Recognition of an acidic antitoxin surface by a nanobody

An acidic protein surface poses a chemical problem: its carboxylates are well hydrated, and a partner that covers them must compensate for the displaced water. The site on this antitoxin combined such groups with aromatic side chains, largely on helices. All structures and outcomes described here were computed predictions, not measurements.

Target sequence: MHVPDDIKKAILNSSFNYKQAIEDANKIRDWLESNEINSDFMKEYFSECIENGTDNWRDFLEHLETHSKDQMYDGTDD

Starting nanobody sequence: QVQLVESGGGLVQAEGSLRLSCLVSGDISRVIMMGWYRQAPGKQREFVARIFNSGTIKYADSVRGRFTISKDNSKKTLYLQMGSLQPEDTAVYYCRLFGRDSYWGQGTQVTVSS

This is the structural model for those sequences.
């Protein structure tokens, strides 16, 4: 079947965008690990907000910006 | 504006079962996690179970295989099905919502007699 040029472009862009998202998620994960922000809760919070691709990324970023690394733990997971 | 009301606690014999409910009201659009925590007399509050919006679930090791967390989004209700209860499970059980901040219920007492 004929594939329209705009659909061919969308296929390529989708592949590129997913690769970029994975690379950025790995960069964030490595940064979290290097700062010892690595509790099971924080890993799940990162996955929920960043890897699931929701609007919750803003809350995750604000949480990081407004807490010290000791405050990142809920205290109730450890 | 967010309010949590736990119910379903009570006195039960060892090896018995209870189902806890947490009725949620208010704006929960930014909530990403719902969970159960408990506090026994003279102890610190401890994690029991949590569920994220994605459906990812975690249990404390002490309750894995005996307790089941679930939610019904249409009823804005979080559940904890507790089976094979032991006296060590005696505590006040709290519902928690987490997103930007944490919201806590006032708790429901569970007492397991031997």
């Amino acid at each position: 079947m004929h594939v329209p040029d705009d659909i061919k472009k969308a296929i390529l862009n989708s592949s590129f965008n997913y690769k970029q998202a994975i690379e950025d998620a790995n960069k964030i994960r490595d940064w979290l690990e290097s700062n010892e922000i690595n509790s099971d809760f924080m890993k799940e919070y990162f996955s929920e907000c960043i890897e699931n691709g929701t609007d919750n990324w803003r809350d995750f970023l604000e949480h990081l910006e407004t807490h010290s690394k000791d405050q990142m733990y809920d205290g109730t997971d450890d | 504006q967010v309010q949590l009301v736990e119910s379903g606690g009570g006195l039960v014999q060892a090896e018995g079962s209870l189902r806890l409910s947490c009725l949620v009201s208010g704006d929960i659009s930014r909530v990403i996690m719902m969970g159960w925590y408990r506090q026994a007399p003279g102890k610190q509050r401890e994690f029991v179970a949590r569920i994220f919006n994605s459906g990812t679930i975690k249990y404390a090791d002490s309750v894995r295989g005996r307790f089941t967390i679930s939610k019904d989004n249409s009823k804005k209700t979080l559940y904890l099905q507790m089976g094979s209860l032991q006296p060590e499970d005696t505590a006040v059980y709290y519902c928690r919502l987490f997103g930007r901040d944490s919201y806590w219920g006032q708790g429901t007492q569970v007492t397991v007699s031997s």

Residues were numbered sequentially along each chain, without an antibody scheme. Initially, the binder's Ile32 (CDR1), Phe52 (CDR2) and Phe98 (CDR3) lay against the target's Tyr45 and nearby residues. Binder residues Arg30, Arg50, Lys58 and Arg100 formed salt bridges with the target's Asp59, Glu44, Asp40 and Glu62, respectively. Every mutation was made in the binder, on the best design so far.

The first mutant, F52W, enlarged a ring that rested on the target's Glu44, Tyr45 and Glu48. Engineered into the starting design, it was predicted to tighten binding greatly, and it was carried forward. Trp52 kept those contacts, reached the target's Phe41 and hydrogen-bonded to Glu44. Indole probably suited this mixed patch by combining a broad face with an NH donor.

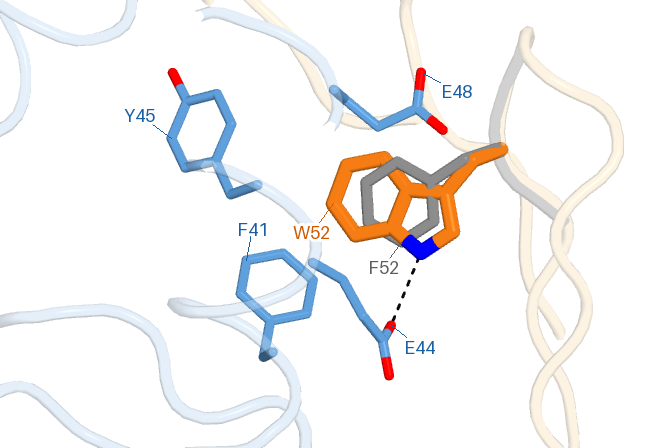
F52W is shown with the old side chain gray, the new one orange, and target residues Phe41, Glu44, Tyr45 and Glu48 blue. The close-ups each come from a single predicted structure, whose polar contacts are dashed; only those that persist from model to model count as bonds in the text.

I32F+W52H+R96E+S102V replaced that tryptophan along with Ile32, which lay against the target's Tyr45 and Asn56. In CDR3, Arg96 had grazed the target's Asp77, and Ser102 had no steady partner. The binder ended up with far worse predicted binding. No reliable pose emerged, so the loss could not be traced to particular contacts.

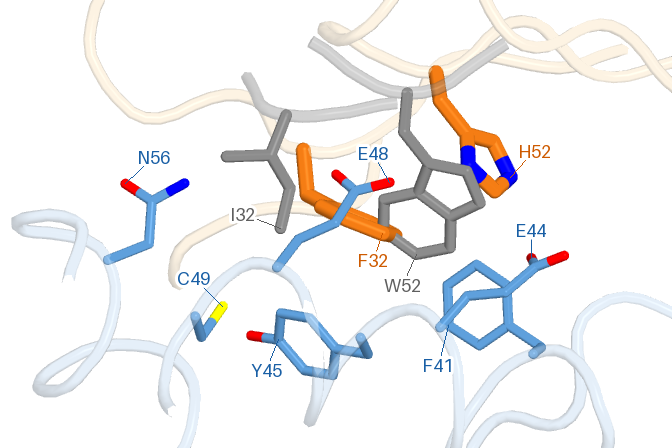
I32F and W52H are shown near the target's Phe41, Glu44, Tyr45, Glu48 and Asn56.

I32M+T56I+F98R+G99K changed Ile32 and also Phe98, which leaned on the target's Phe41 and Tyr45. Thr56 in CDR2 and Gly99 in CDR3 had only brushed the target's Glu48 and Tyr45, respectively. The variant was expected to bind less tightly than the best design so far. Arg98 left the aromatic pair for a salt bridge with the target's Asp78, while the binder's Arg30 lost its own to Asp59. Added positive charge apparently did not offset these losses.

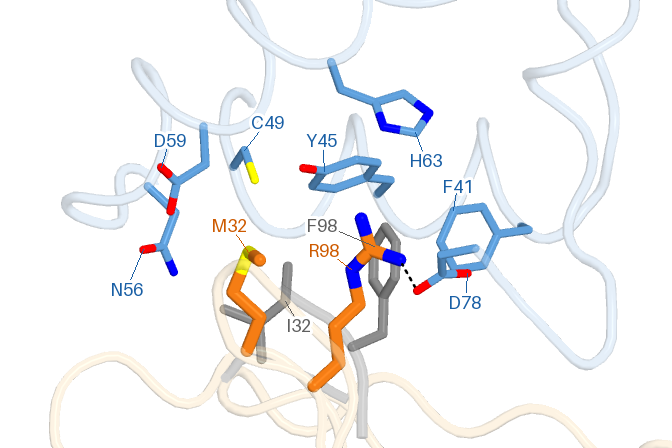
I32M and F98R are shown near the target's Phe41, Tyr45, Asn56, Asp59 and Asp78.

M33W altered a CDR1 methionine that made only glancing contact with the target's Phe41. Here the mutation lowered predicted binding sharply. The complex could not be modelled confidently; the rigid indole may have lacked room where a flexible chain had fitted.

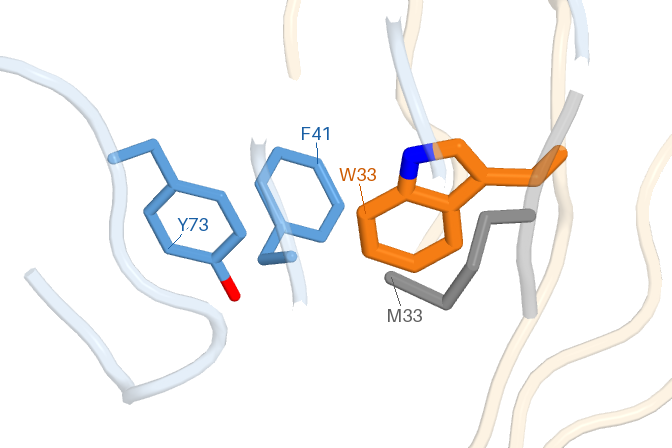
M33W is shown near the target's Phe41 and Tyr73.

I32R+T56I+R96E+R100K combined changes at Ile32 and the lightly engaged Thr56 and Arg96 with one at Arg100, which lay on the target's Asp59 and paired with Glu62. Versus the best design so far, it bound worse in the prediction. Arg32 retained only the target's Asn56, and Lys100 merely skimmed Glu62. New hydrogen bonds from the binder's Glu96 and Tyr37 to the target's Tyr73 seemed insufficient compensation.

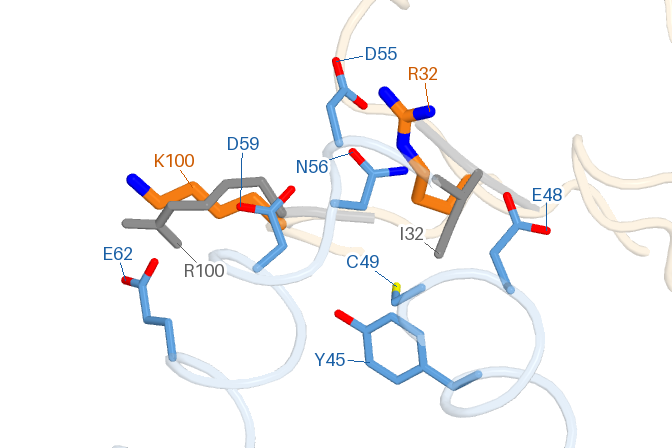
I32R and R100K are shown near the target's Tyr45, Asn56, Asp59 and Glu62.

W52N put a small amide in place of the indole spanning the target's Phe41, Glu44, Tyr45 and Glu48. Predicted binding deteriorated severely. Asn52 still hydrogen-bonded to Glu44 and touched Glu48, but missed both aromatic residues, suggesting that a hydrogen bond alone could not replace the ring.

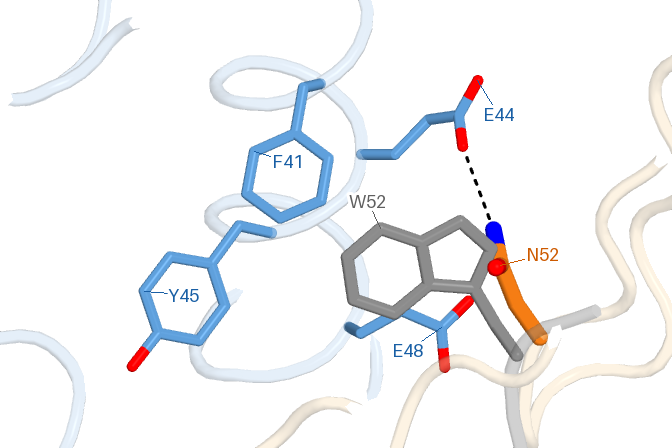
W52N is shown near the target's Phe41, Glu44, Tyr45 and Glu48.

M34L+W52F+T56R+F98L changed both binder rings that contacted the target's Phe41 and Tyr45, together with the peripheral Thr56 and the unengaged Met34 of CDR1. Engineered into the best design so far, these mutations greatly loosened modelled binding. The pose was too uncertain to interpret, although shrinking both rings was a plausible cause.

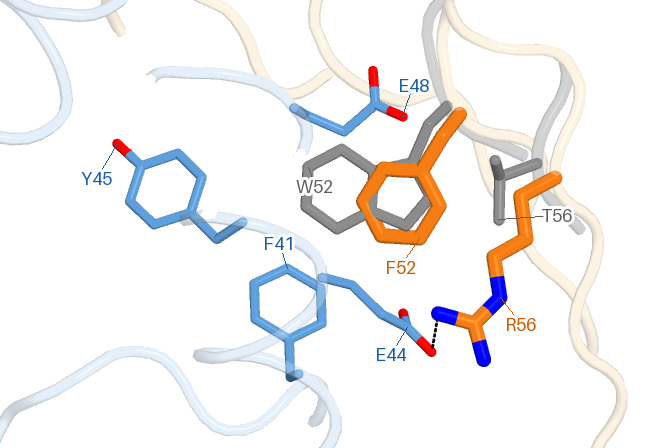
W52F and T56R are shown near the target's Phe41, Glu44, Tyr45 and Glu48.

As for N53Y, at a CDR2 asparagine that just reached the target's Glu48, the binder ended up with about the same predicted binding, and the mutation was not retained. Tyr53 also only grazed Glu48, so its ring probably buried little surface.

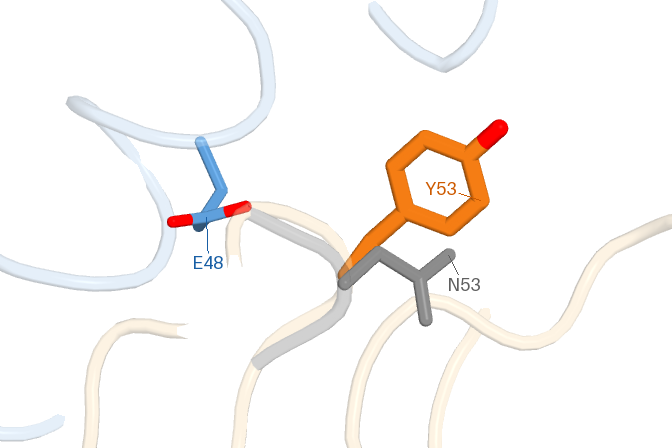
N53Y is shown beside the target's Glu48.

K58Q+F98V+G99D+R100K replaced the binder's salt-bridge partners for the target's Asp40 and Glu62, as well as the CDR3 residues touching Tyr45. The variant was expected to bind much less tightly. Lys100 kept the Glu62 bridge, but Gln58 could not pair ionically with Asp40, and Val98 reached only the target's Phe41. The binder's Arg50 and Trp52 also lost their polar bonds to the target's Glu44. These losses probably outweighed new backbone hydrogen bonds.

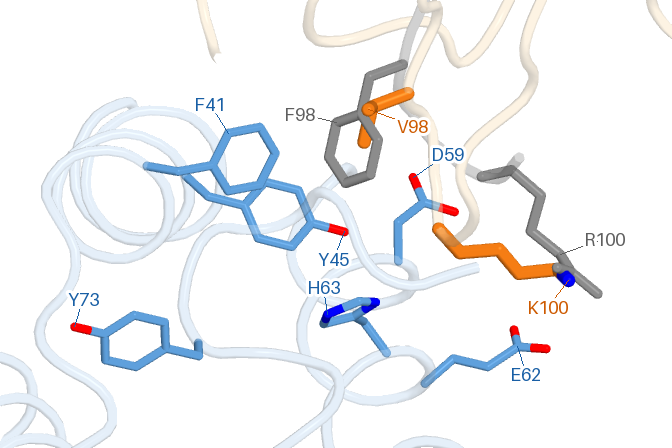
R100K and F98V are shown near the target's Phe41, Tyr45, Asp59 and Glu62.

I32L+R50K+R96E+F98Y altered both residues flanking Trp52 on the target's Tyr45, the marginal Arg96, and CDR2's Arg50, which lay on the target's Phe41 while pairing with Glu44. Here the mutations lowered computed binding steeply. Although three were chemically conservative, no dependable pose resulted, and the cause remained unresolved.

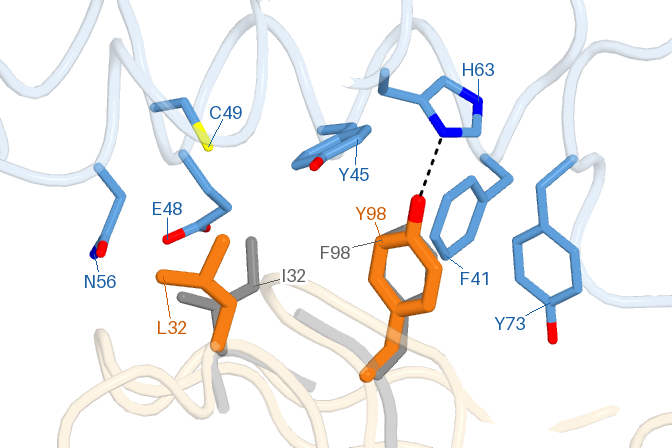
F98Y and I32L are shown near the target's Phe41, Tyr45, Glu48 and Asn56.

V31P+N53K+T56R+S102D changed Asn53 and Thr56, both at the fringe of the target's Glu48, and Val31 (CDR1) and Ser102, which had no steady partners. Versus the best design so far, it was predicted to bind better, and all four mutations were carried forward. Arg56 formed a salt bridge with Glu48 and hydrogen bonds to the target's Ser47 and Glu44 backbone. Lys53 made only light contact, and Pro31 and Asp102 nothing steady. The binder's Ile32 shifted from the target's Tyr45 toward Glu48, and Arg100 lost its Glu62 bridge. The long reach and multiple donors of Arg56 offered the likeliest explanation, though no mutant isolated its effect.

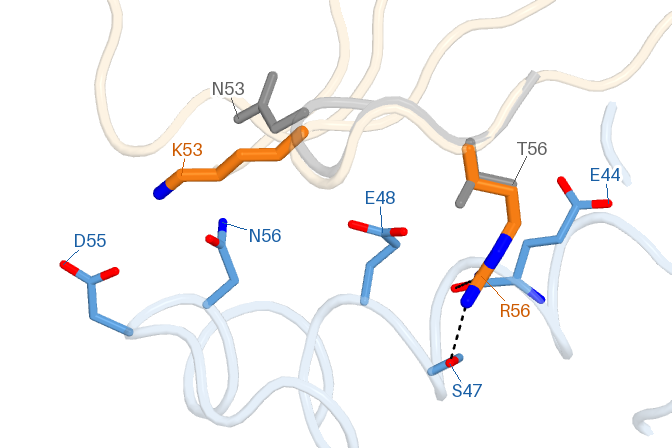
T56R and N53K are shown near the target's Glu44, Ser47, Glu48 and Asn56.

R30L+P31D+R50T+S54G removed Arg30, paired with the target's Asp59, and Arg50, now paired with both Glu44 and Asp74. It also replaced the unengaged Pro31 and CDR2's Ser54, which hydrogen-bonded to the target's Glu48. Predicted binding deteriorated greatly, with no trustworthy pose. Losing two cations and adding an anion presumably suited the acidic surface poorly.

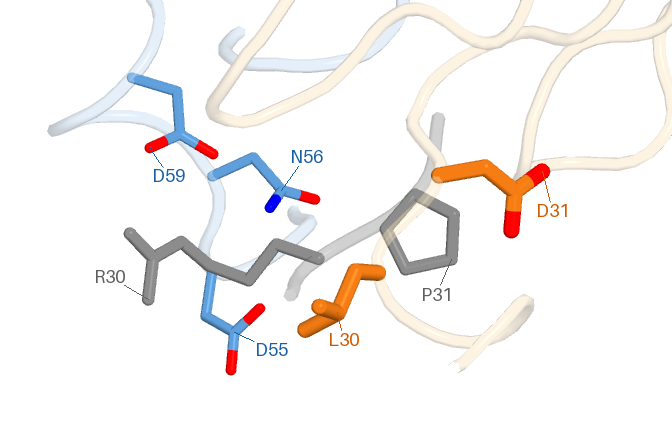
R30L and P31D are shown near the target's Asp55, Asn56 and Asp59.

R50K+K53T+R96F+G99S changed that same Arg50 and three residues that only brushed the target. Engineered into the best design so far, the set was predicted to loosen binding drastically. No convincing pose was found. Lysine may have been unable to span the carboxylates as guanidinium did, but R50K was never tested alone.

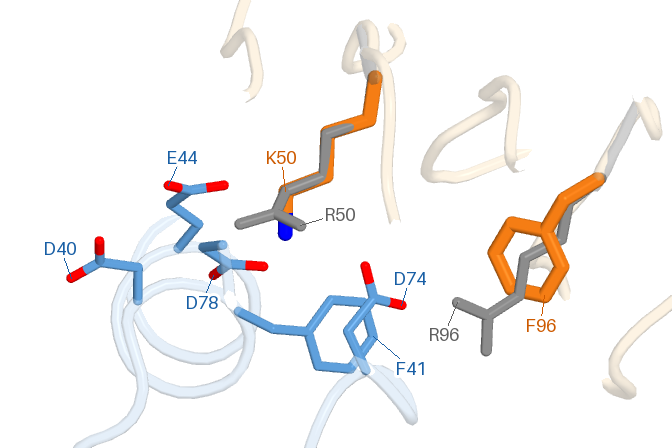
R50K and R96F, laid onto the earlier design's pose, are shown near the target's Phe41, Glu44 and Asp74.

R30S+I32S+R50H+R56K replaced three salt-bridging arginines and Ile32, which by then rested on the target's Glu48, Cys49 and Asn56. The binder ended up binding far worse in the model. Ser32 found the target's Tyr45 and Asp59, but Ser30 and Lys56 had no steady partners, and His50 scarcely reached Glu44. The binder's Lys58 also lost its bridge to Asp40. The collapse of this ionic network probably explained the decline.

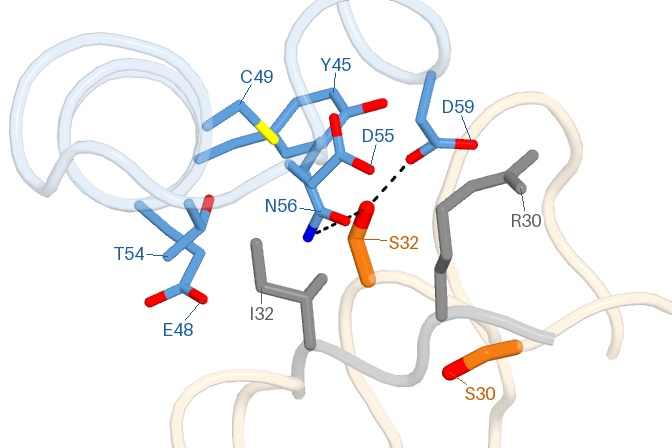
I32S and R30S are shown near the target's Tyr45, Glu48, Cys49, Asn56 and Asp59.

I32L+W52F+R56N+F98L altered the binder's main hydrophobic contacts and the arginine paired with the target's Glu48. The variant was expected to bind less tightly. Phe52 lost the target's Tyr45 and the Glu44 hydrogen bond, and the asparagine offered Glu48 only a neutral hydrogen bond. Both leucines touched Tyr45, which perhaps limited the damage.

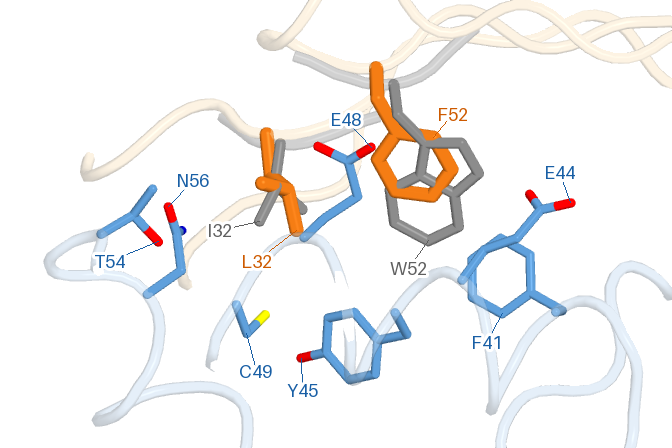
W52F and I32L are shown near the target's Phe41, Glu44, Tyr45, Glu48 and Asn56.

W52F alone restored the original residue where the indole contacted the target's Phe41, Glu44, Tyr45 and Glu48. Here the mutation lowered predicted binding sharply. Phe52 touched the same residues but could not hydrogen-bond to Glu44. Together with W52N, this suggested that the position needed both ring surface and a donor.

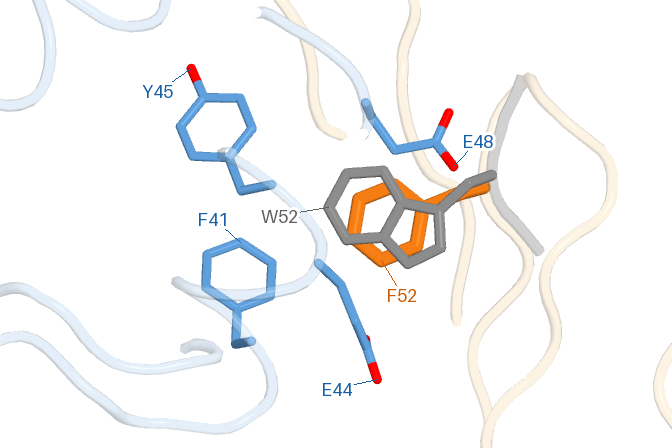
W52F is shown near the target's Phe41, Glu44, Tyr45 and Glu48.

S29F+P31I+W52F+K53N paired that reversion with changes at two unengaged CDR1 positions and at Lys53, which skimmed the target's Glu48 and Asn56. Versus the best design so far, its computed binding was far worse. The pose was indeterminate, but losing the tryptophan might have sufficed.

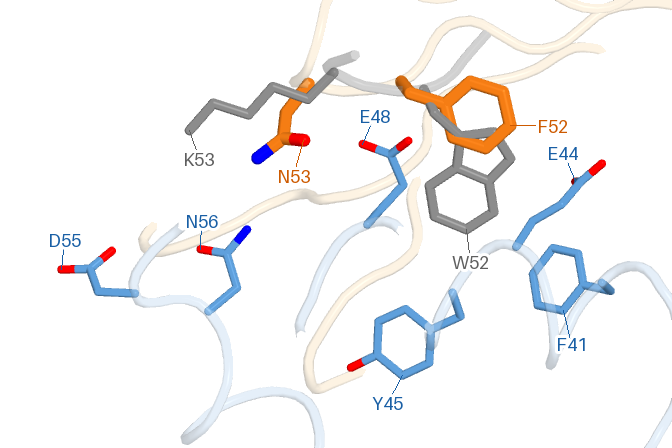
W52F and K53N are shown near the target's Phe41, Glu44, Tyr45, Glu48 and Asn56.

The best design overall carried V31P+F52W+N53K+T56R+S102D. It was predicted to bind far better than the starting nanobody, with moderate confidence in the modelled interface.

Final sequence: QVQLVESGGGLVQAEGSLRLSCLVSGDISRPIMMGWYRQAPGKQREFVARIWKSGRIKYADSVRGRFTISKDNSKKTLYLQMGSLQPEDTAVYYCRLFGRDDYWGQGTQVTVSS

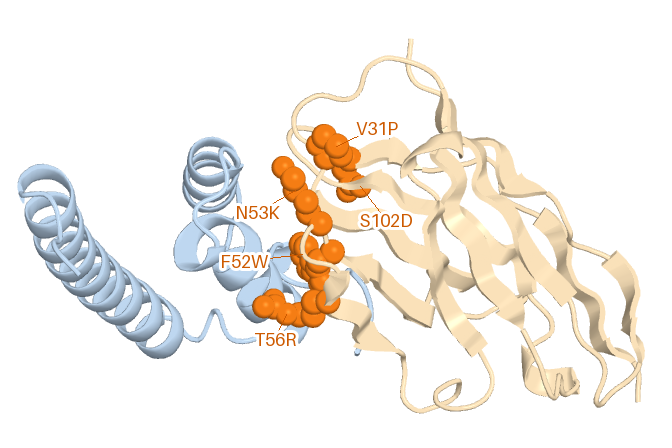
The final complex is shown with the target pale blue, the binder pale orange, and side chains differing from the start as orange spheres.

The predictions favored a hydrophobic center surrounded by well-placed cations. The clearest preference was for tryptophan at binder position 52, covering the target's Phe41 and Tyr45 while hydrogen-bonding to Glu44. Phe98 and Ile32 completed the packing, and Ser54 hydrogen-bonded to the target's Glu48. Around them, the binder's Arg30 paired with the target's Asp59, Arg50 with Glu44 and Asp74, Arg56 with Glu48, and Lys58 with Asp40, although support for these residues came from combined mutations. The models disfavored smaller side chains at position 52, tryptophan at 33, and combinations that replaced Phe98 or the bridging arginines, even conservatively. Extra charge or aromatic bulk appeared useful only where it met a complementary partner.